Scientist: The target is a CBS domain containing protein from Anaeromyxobacter, with this sequence: MIQEREAAGELEPLEGDEGEPDVGRDRHVGRELLRTPLAEVKRGEPVTVAPDATVAEGIALMRERRVSALLVVANDDGRRLAGIFTERDLLERALPVPGYAGAPIAQFMTRDPETLHPSDPVAYAVNKMSVGRFRHVPLVDGEGRPAGMFSIRDLADFVVELCAEEVLNLPPEPELAMHPRPEGE

The starting design is a 63-residue minibinder: MSEKERLRKIVKQLIRALPDMLDNKNDELAIEIIKAFIDLPSGEDIEKKIEKLEKILKKVESQ

Folding the sequences together gives this model.
Amino acid sequence: MIQEREAAGELEPLEGDEGEPDVGRDRHVGRELLRTPLAEVKRGEPVTVAPDATVAEGIALMRERRVSALLVVANDDGRRLAGIFTERDLLERALPVPGYAGAPIAQFMTRDPETLHPSDPVAYAVNKMSVGRFRHVPLVDGEGRPAGMFSIRDLADFVVELCAEEVLNLPPEPELAMHPRPEGE
Amino acid sequence: MSEKERLRKIVKQLIRALPDMLDNKNDELAIEIIKAFIDLPSGEDIEKKIEKLEKILKKVESQ
């Protein structure tokens, strides 16, 4: 018999203690993590910057767009992802350097970051963020061009929505989800 | 208050705490909460779920 949560659930905890995720990921939330593409959870274009933009320009863009990371895009005709510039890069790498504000952002960015494809399931981001302690995962297409950015907050919003609907039999509530408020007043 | 109502209250408390965890860069605890929510539909009984979540809630409250 396929693992039925109803029939075997109370006895199954004994088999899940070997340190790896296993049959527990067949639950509805786990199934949704495995089947839902990242692009369906986080829509829209990532915020990008040229590698020769200054750190000051990058900071201004982060503040204007209300983001904590920028995707740095190469100037070649492929416009491939060259790196990511995060608040941590600013704090730990740029700020200690005299004259950092006028320096190119490429000097302080994280080069060759780990990436995912927009069609990859959300579960892949869970693994990367859990193991690598990343707050942001760039999404790139098959040619390495920026296609999005998935954050730990996007993950939290997705899991909270699934939890409220499925586990608690509650309709989705805007106040339970971590949605940013529009600033278009 | 039923066990179901207790579970709902704890889950709502953790959901409401999660934005502050993320804003304060407490990512380890935020991930712990997220992982606990992923496992909530498992076949464990409600009392075990409450125990697990109360343990996490105590960590949140000690921040």

How does it sit?

Colleague: The structures and binding outcomes here are all computed predictions, not measurements. Two of the binder's three helices form most of the interface. Its I15, L18, L22, I31, I34 and F37 cover a largely hydrophobic stretch of the target from I152 to C163. Alongside, binder D23, D27 and E28 form salt bridges with target R153, R135 and R133, respectively. This design is our first reference, and any design that improves on the reference replaces it.

Scientist: Does the design with K25Y, K35R and S62A bind more tightly than the reference?

Colleague: Yes, it is predicted to, and all three substitutions carry forward. In the binder's loop, K25 pairs with target E87 but sits near the positive R135. Tyrosine hydrogen-bonds to E87 and lies against R135, plausibly relieving repulsion. Binder R35 loses lysine's hydrogen bond to target S130, and position 62 makes no lasting contact. The pose shifts, and binder R8 gains a hydrogen bond to the backbone of target L170.

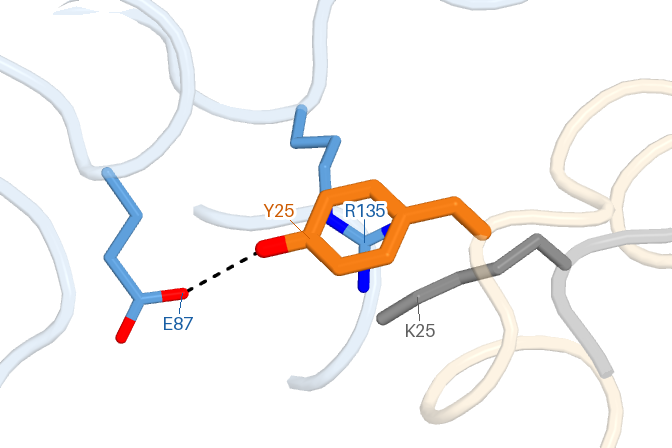
K25Y beside target E87 and R135, with the old side chain gray, the new one orange and target residues blue. The close-ups each come from a single predicted structure, whose polar contacts are dashed; the discussion ignores those that don't recur across predictions.

Scientist: Are K4I, L7S and R8M expected to enhance or reduce affinity?

Colleague: They are expected to reduce it sharply. Binder positions 4 and 7 lose light contacts, while M8 only grazes target L168 and L170, without arginine's hydrogen bond. The binder shifts and its K12 leaves target L168, so the cost may be spread along the first helix.

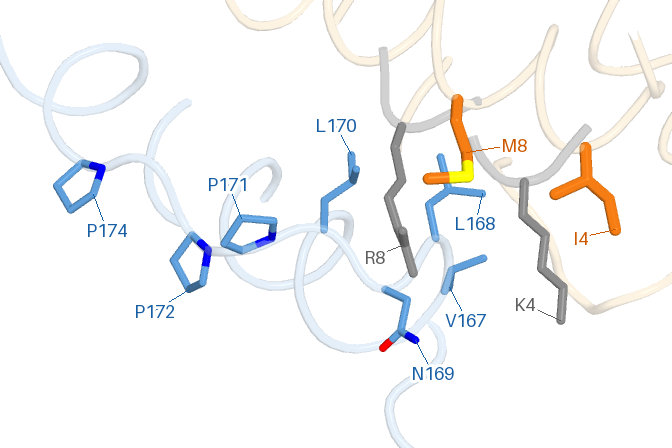
R8M and K4I near target L168, L170, P171 and P172.

Scientist: Does the design with S2N, L22K and I34Y outperform the reference?

Colleague: No, it is predicted to fall far short, with no reliable pose. In the reference, binder S2 is peripheral, but L22 rests on target I152 and R153, and I34 on target L155, A156 and V159. A positive charge beside arginine or a bulky ring in that patch could each be disruptive.

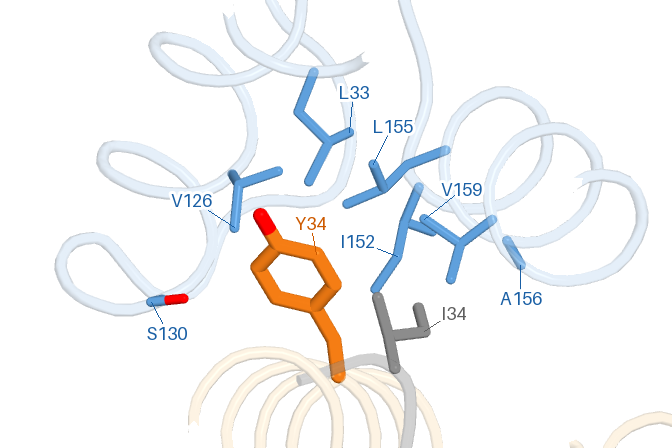
I34Y laid onto the reference pose, near target L155, A156 and V159.

Scientist: What do Y25W, I38M and P41A do to binding?

Colleague: They weaken predicted binding. Tryptophan still lies against target R135 but loses the hydrogen bond to E87. Binder residue 38 trades target V159 for A123, and residue 41 moves from target V29 to G30. The shifted pose also costs binder R8 and K12 contacts, so no single cause stands out.

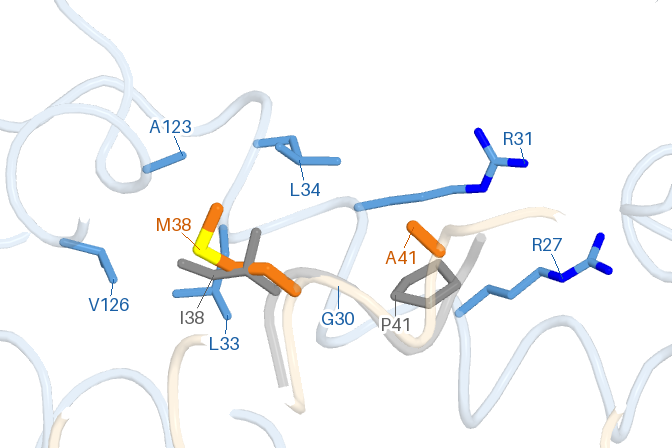
I38M and P41A near target G30, L33, A123 and V126, with the old binder laid onto the new pose.

Scientist: What do D23Q, I31E and S42N do to affinity?

Colleague: They lower it greatly in the prediction. Binder Q23 cannot keep the salt bridge to target R153. Binder E31 hydrogen-bonds to target S130 but gives up isoleucine's packing against I152, probably a poor trade on a hydrophobic surface. Position 42 stays marginal as the pose shifts.

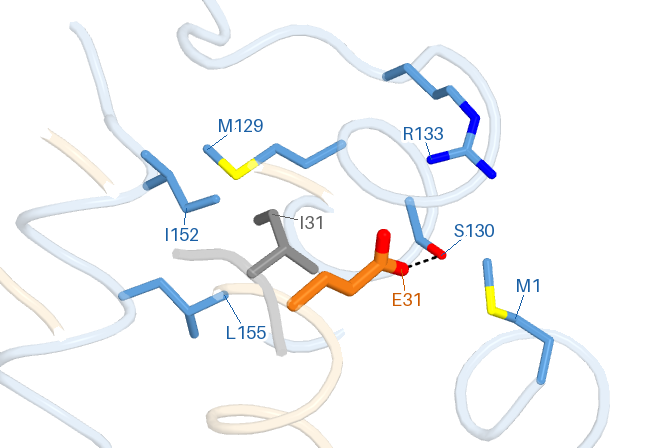
I31E near target M129, S130, I152 and L155.

Scientist: Do I15R and D23E make binding tighter?

Colleague: No, modelled binding is weaker. Binder R15 keeps contact with target V160 and adds a salt bridge to E161, but binder E23 loses the bridge to target R153. Its charge is unchanged, which suggests that side-chain length matters there.

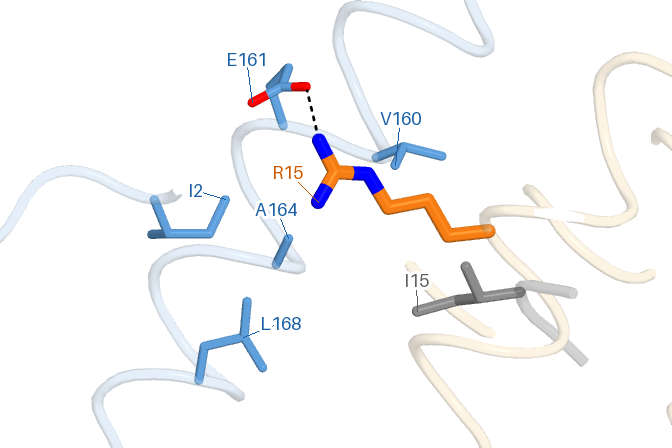
I15R beside target V160 and E161.

Scientist: Should P19L, P41E and S42Q enhance affinity or reduce it?

Colleague: They are expected to reduce it. Binder positions 19 and 42 only brush the target before and after. E41 gives up proline's packing against target V29, and in the shifted pose binder K12 leaves target L168. Lost nonpolar contact may explain the decline.

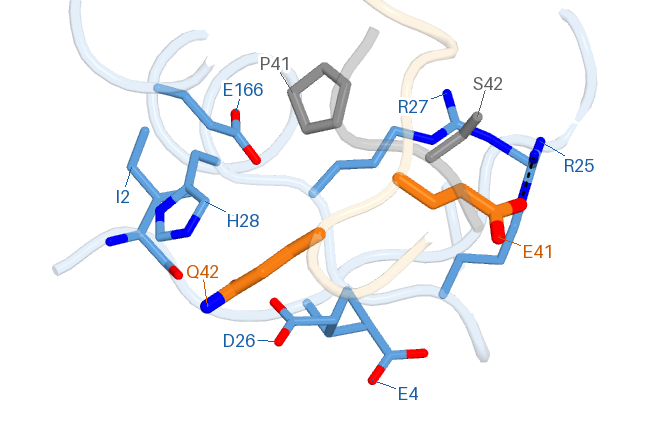
P41E and S42Q near target D26, R27, H28 and E166.

Scientist: Does the design with L18N, Y25F and K49L bind better than the reference?

Colleague: No, it is predicted to do far worse, and it cannot be placed with confidence. Asparagine puts a polar group where binder L18 meets target A156, and phenylalanine lacks the hydroxyl for bonding to target E87. Either could matter, whereas binder K49 has no lasting contact to lose.

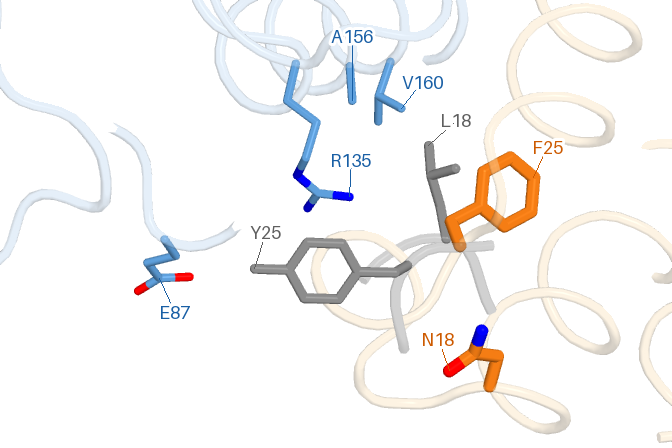
Y25F and L18N laid onto the reference pose, near target E87, R135, A156 and V160.

Scientist: How do I31M and S42A affect binding?

Colleague: They strengthen predicted binding, and this design becomes the reference. Binder M31 keeps isoleucine's contacts with target S130 and I152 and also reaches M129 and L155. A longer, flexible hydrophobic chain seems to fill this patch better. Binder A42 only skims target R27 and H28, though its share cannot be separated out.

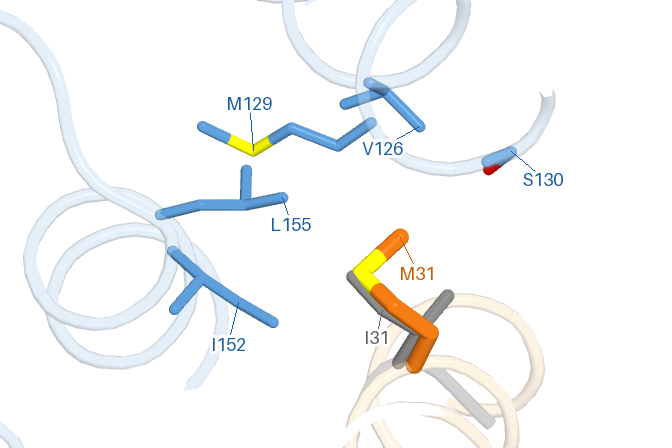
I31M among target M129, S130, I152 and L155.

Scientist: What happens to affinity with R8S, E28K and F37L?

Colleague: Predicted affinity holds steady, and the reference stays. Binder S8 loses target L168, K28 loses the salt bridge to target R133, and L37 keeps phenylalanine's contacts with target V159 and C163. The lost contacts may be dispensable here, or the shift in pose may compensate.

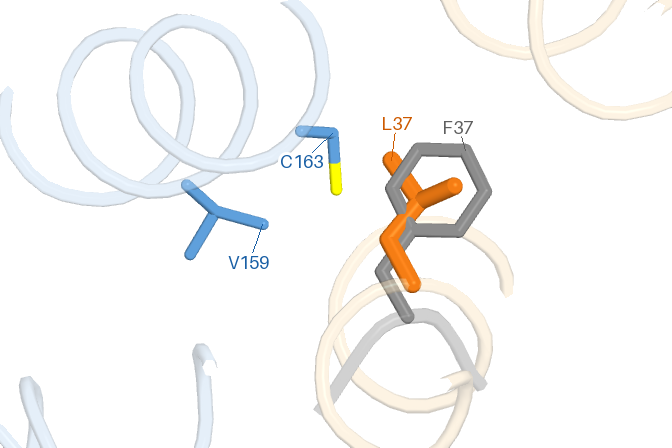
F37L beside target V159 and C163, with the old binder laid onto the new pose.

Scientist: Does the design with L7Y, K12R and R16K bind more tightly?

Colleague: No, computed binding is essentially unchanged, so these are not kept. Binder position 7 still meets target V167, position 12 still meets target L168, and position 16 stays out of contact. The new side chains apparently do much the same job.

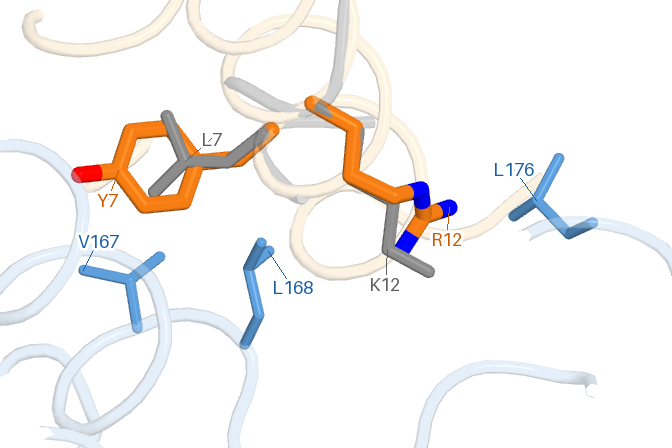
K12R and L7Y near target V167 and L168, with the old binder laid onto the new pose.

Scientist: Are P19V, I34D and R35H expected to be enhancing or reducing?

Colleague: They are expected to be strongly reducing, and no dependable pose emerges. Aspartate brings charge to where binder I34 meets target L155, A156 and V159, a likely penalty. Binder R35, which hydrogen-bonds to target S130 in the current reference, is also replaced, while P19 has little contact to lose.

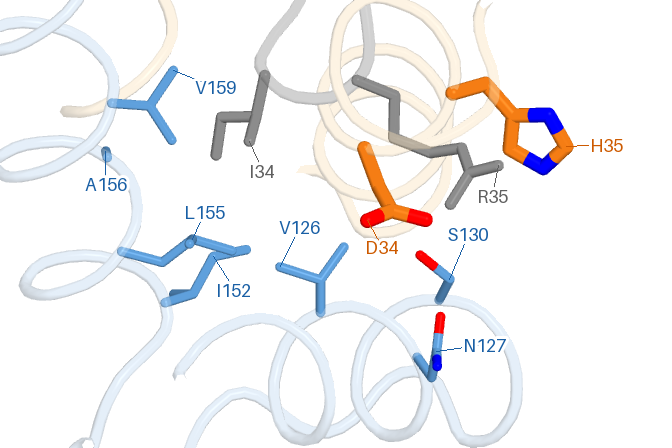
I34D and R35H laid onto the reference pose, near target S130, L155, A156 and V159.

Scientist: Does the design with R35K and F37Y outperform the reference?

Colleague: No, it is predicted to underperform by a wide margin. Binder K35 loses the hydrogen bond to target S130, while Y37 keeps target V159 and C163 and adds V29. A hydroxyl may be unwelcome on that nonpolar surface, but the contacts do not explain so large a drop.

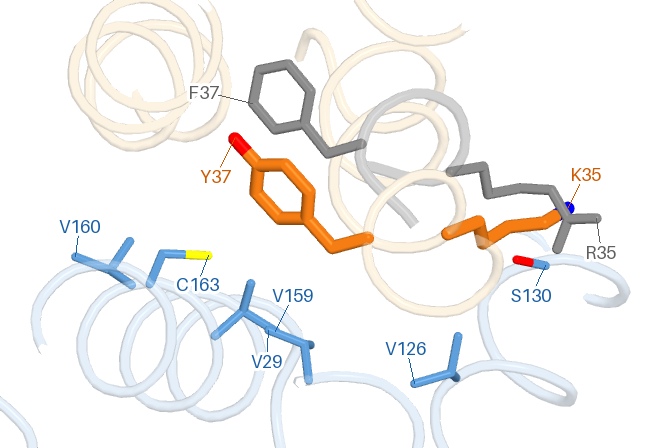
F37Y and R35K near target V29, S130, V159 and C163.

Scientist: What do L7K, L22D and F37N do to binding?

Colleague: They severely weaken predicted binding, leaving the pose uncertain. In the reference, binder L7 covers target V167, L22 covers target I152 and R153, and F37 covers target V159 and C163. Making all three charged or polar probably removes too much hydrophobic packing.

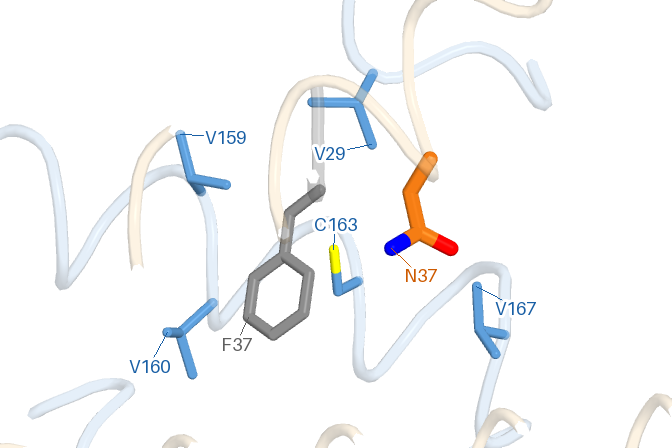
F37N laid onto the reference pose, near target V159 and C163.

Scientist: What do R16V, P19F and F37V do to affinity?

Colleague: They lower the computed affinity. Binder F19 gains packing against target A156 and V160, and position 16 remains out of contact. However, the shorter V37 no longer reaches target C163, and binder I34 loses target V159. Those losses may outweigh the gain.

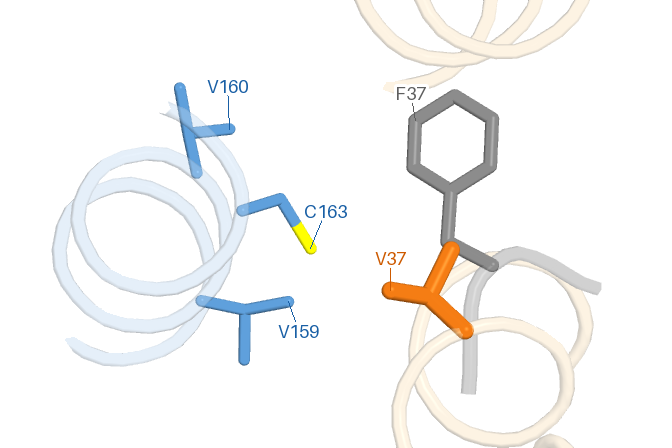
F37V near target V159, V160 and C163.

Scientist: Does the design with R35K, A36G and P41F bind more tightly than the reference?

Colleague: Yes, tighter binding is predicted, and all three substitutions are kept. Where binder P41 only grazes target H28, phenylalanine nestles among target D26, V29, G30, C163, E166 and V167. That broad packing is the likeliest source of the gain, though it is not tested alone. Binder K35 rests on target V126 and keeps the hydrogen bond to S130, while position 36 stays off the interface.

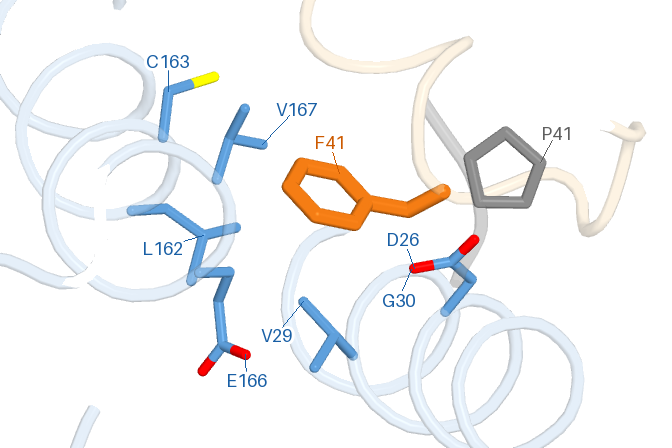
P41F among target D26, V29, G30, C163, E166 and V167, with the old binder laid onto the new pose.

Scientist: Which design is best overall?

Colleague: That one, which has a confidently modelled interface and is predicted to bind far better than the start. It carries K25Y, I31M, A36G, P41F, S42A and S62A, with position 35 back to lysine: MSEKERLRKIVKQLIRALPDMLDNYNDELAMEIIKGFIDLFAGEDIEKKIEKLEKILKKVEAQ

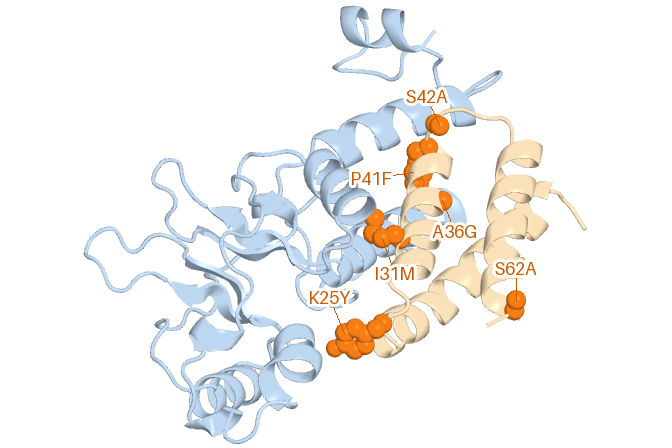
The final complex, with the target pale blue, the binder pale orange and side chains that differ from the start as orange spheres.

Scientist: So what does this target want from a binder?

Colleague: The substitutions come in groups, so single-position preferences are inferences. The predictions favor a hydrophobic binder face built from I15, L18, L22, I34 and I38, extended by methionine at 31 and phenylalanine at 41. Position 37 suits a nonpolar side chain that reaches target C163: phenylalanine or leucine serves, while designs with valine, tyrosine or asparagine fare worse.

Around that face, they favor binder Y25 against target E87 and R135, aspartates at 23 and 27 for target R153 and R135, and lysine or arginine at 35 near target S130. Binder positions 7, 8, 12 and 28 tolerate some change. Above all, the predictions argue against charged or polar side chains at binder positions 18, 22, 31 and 34, where the target offers mostly nonpolar surface.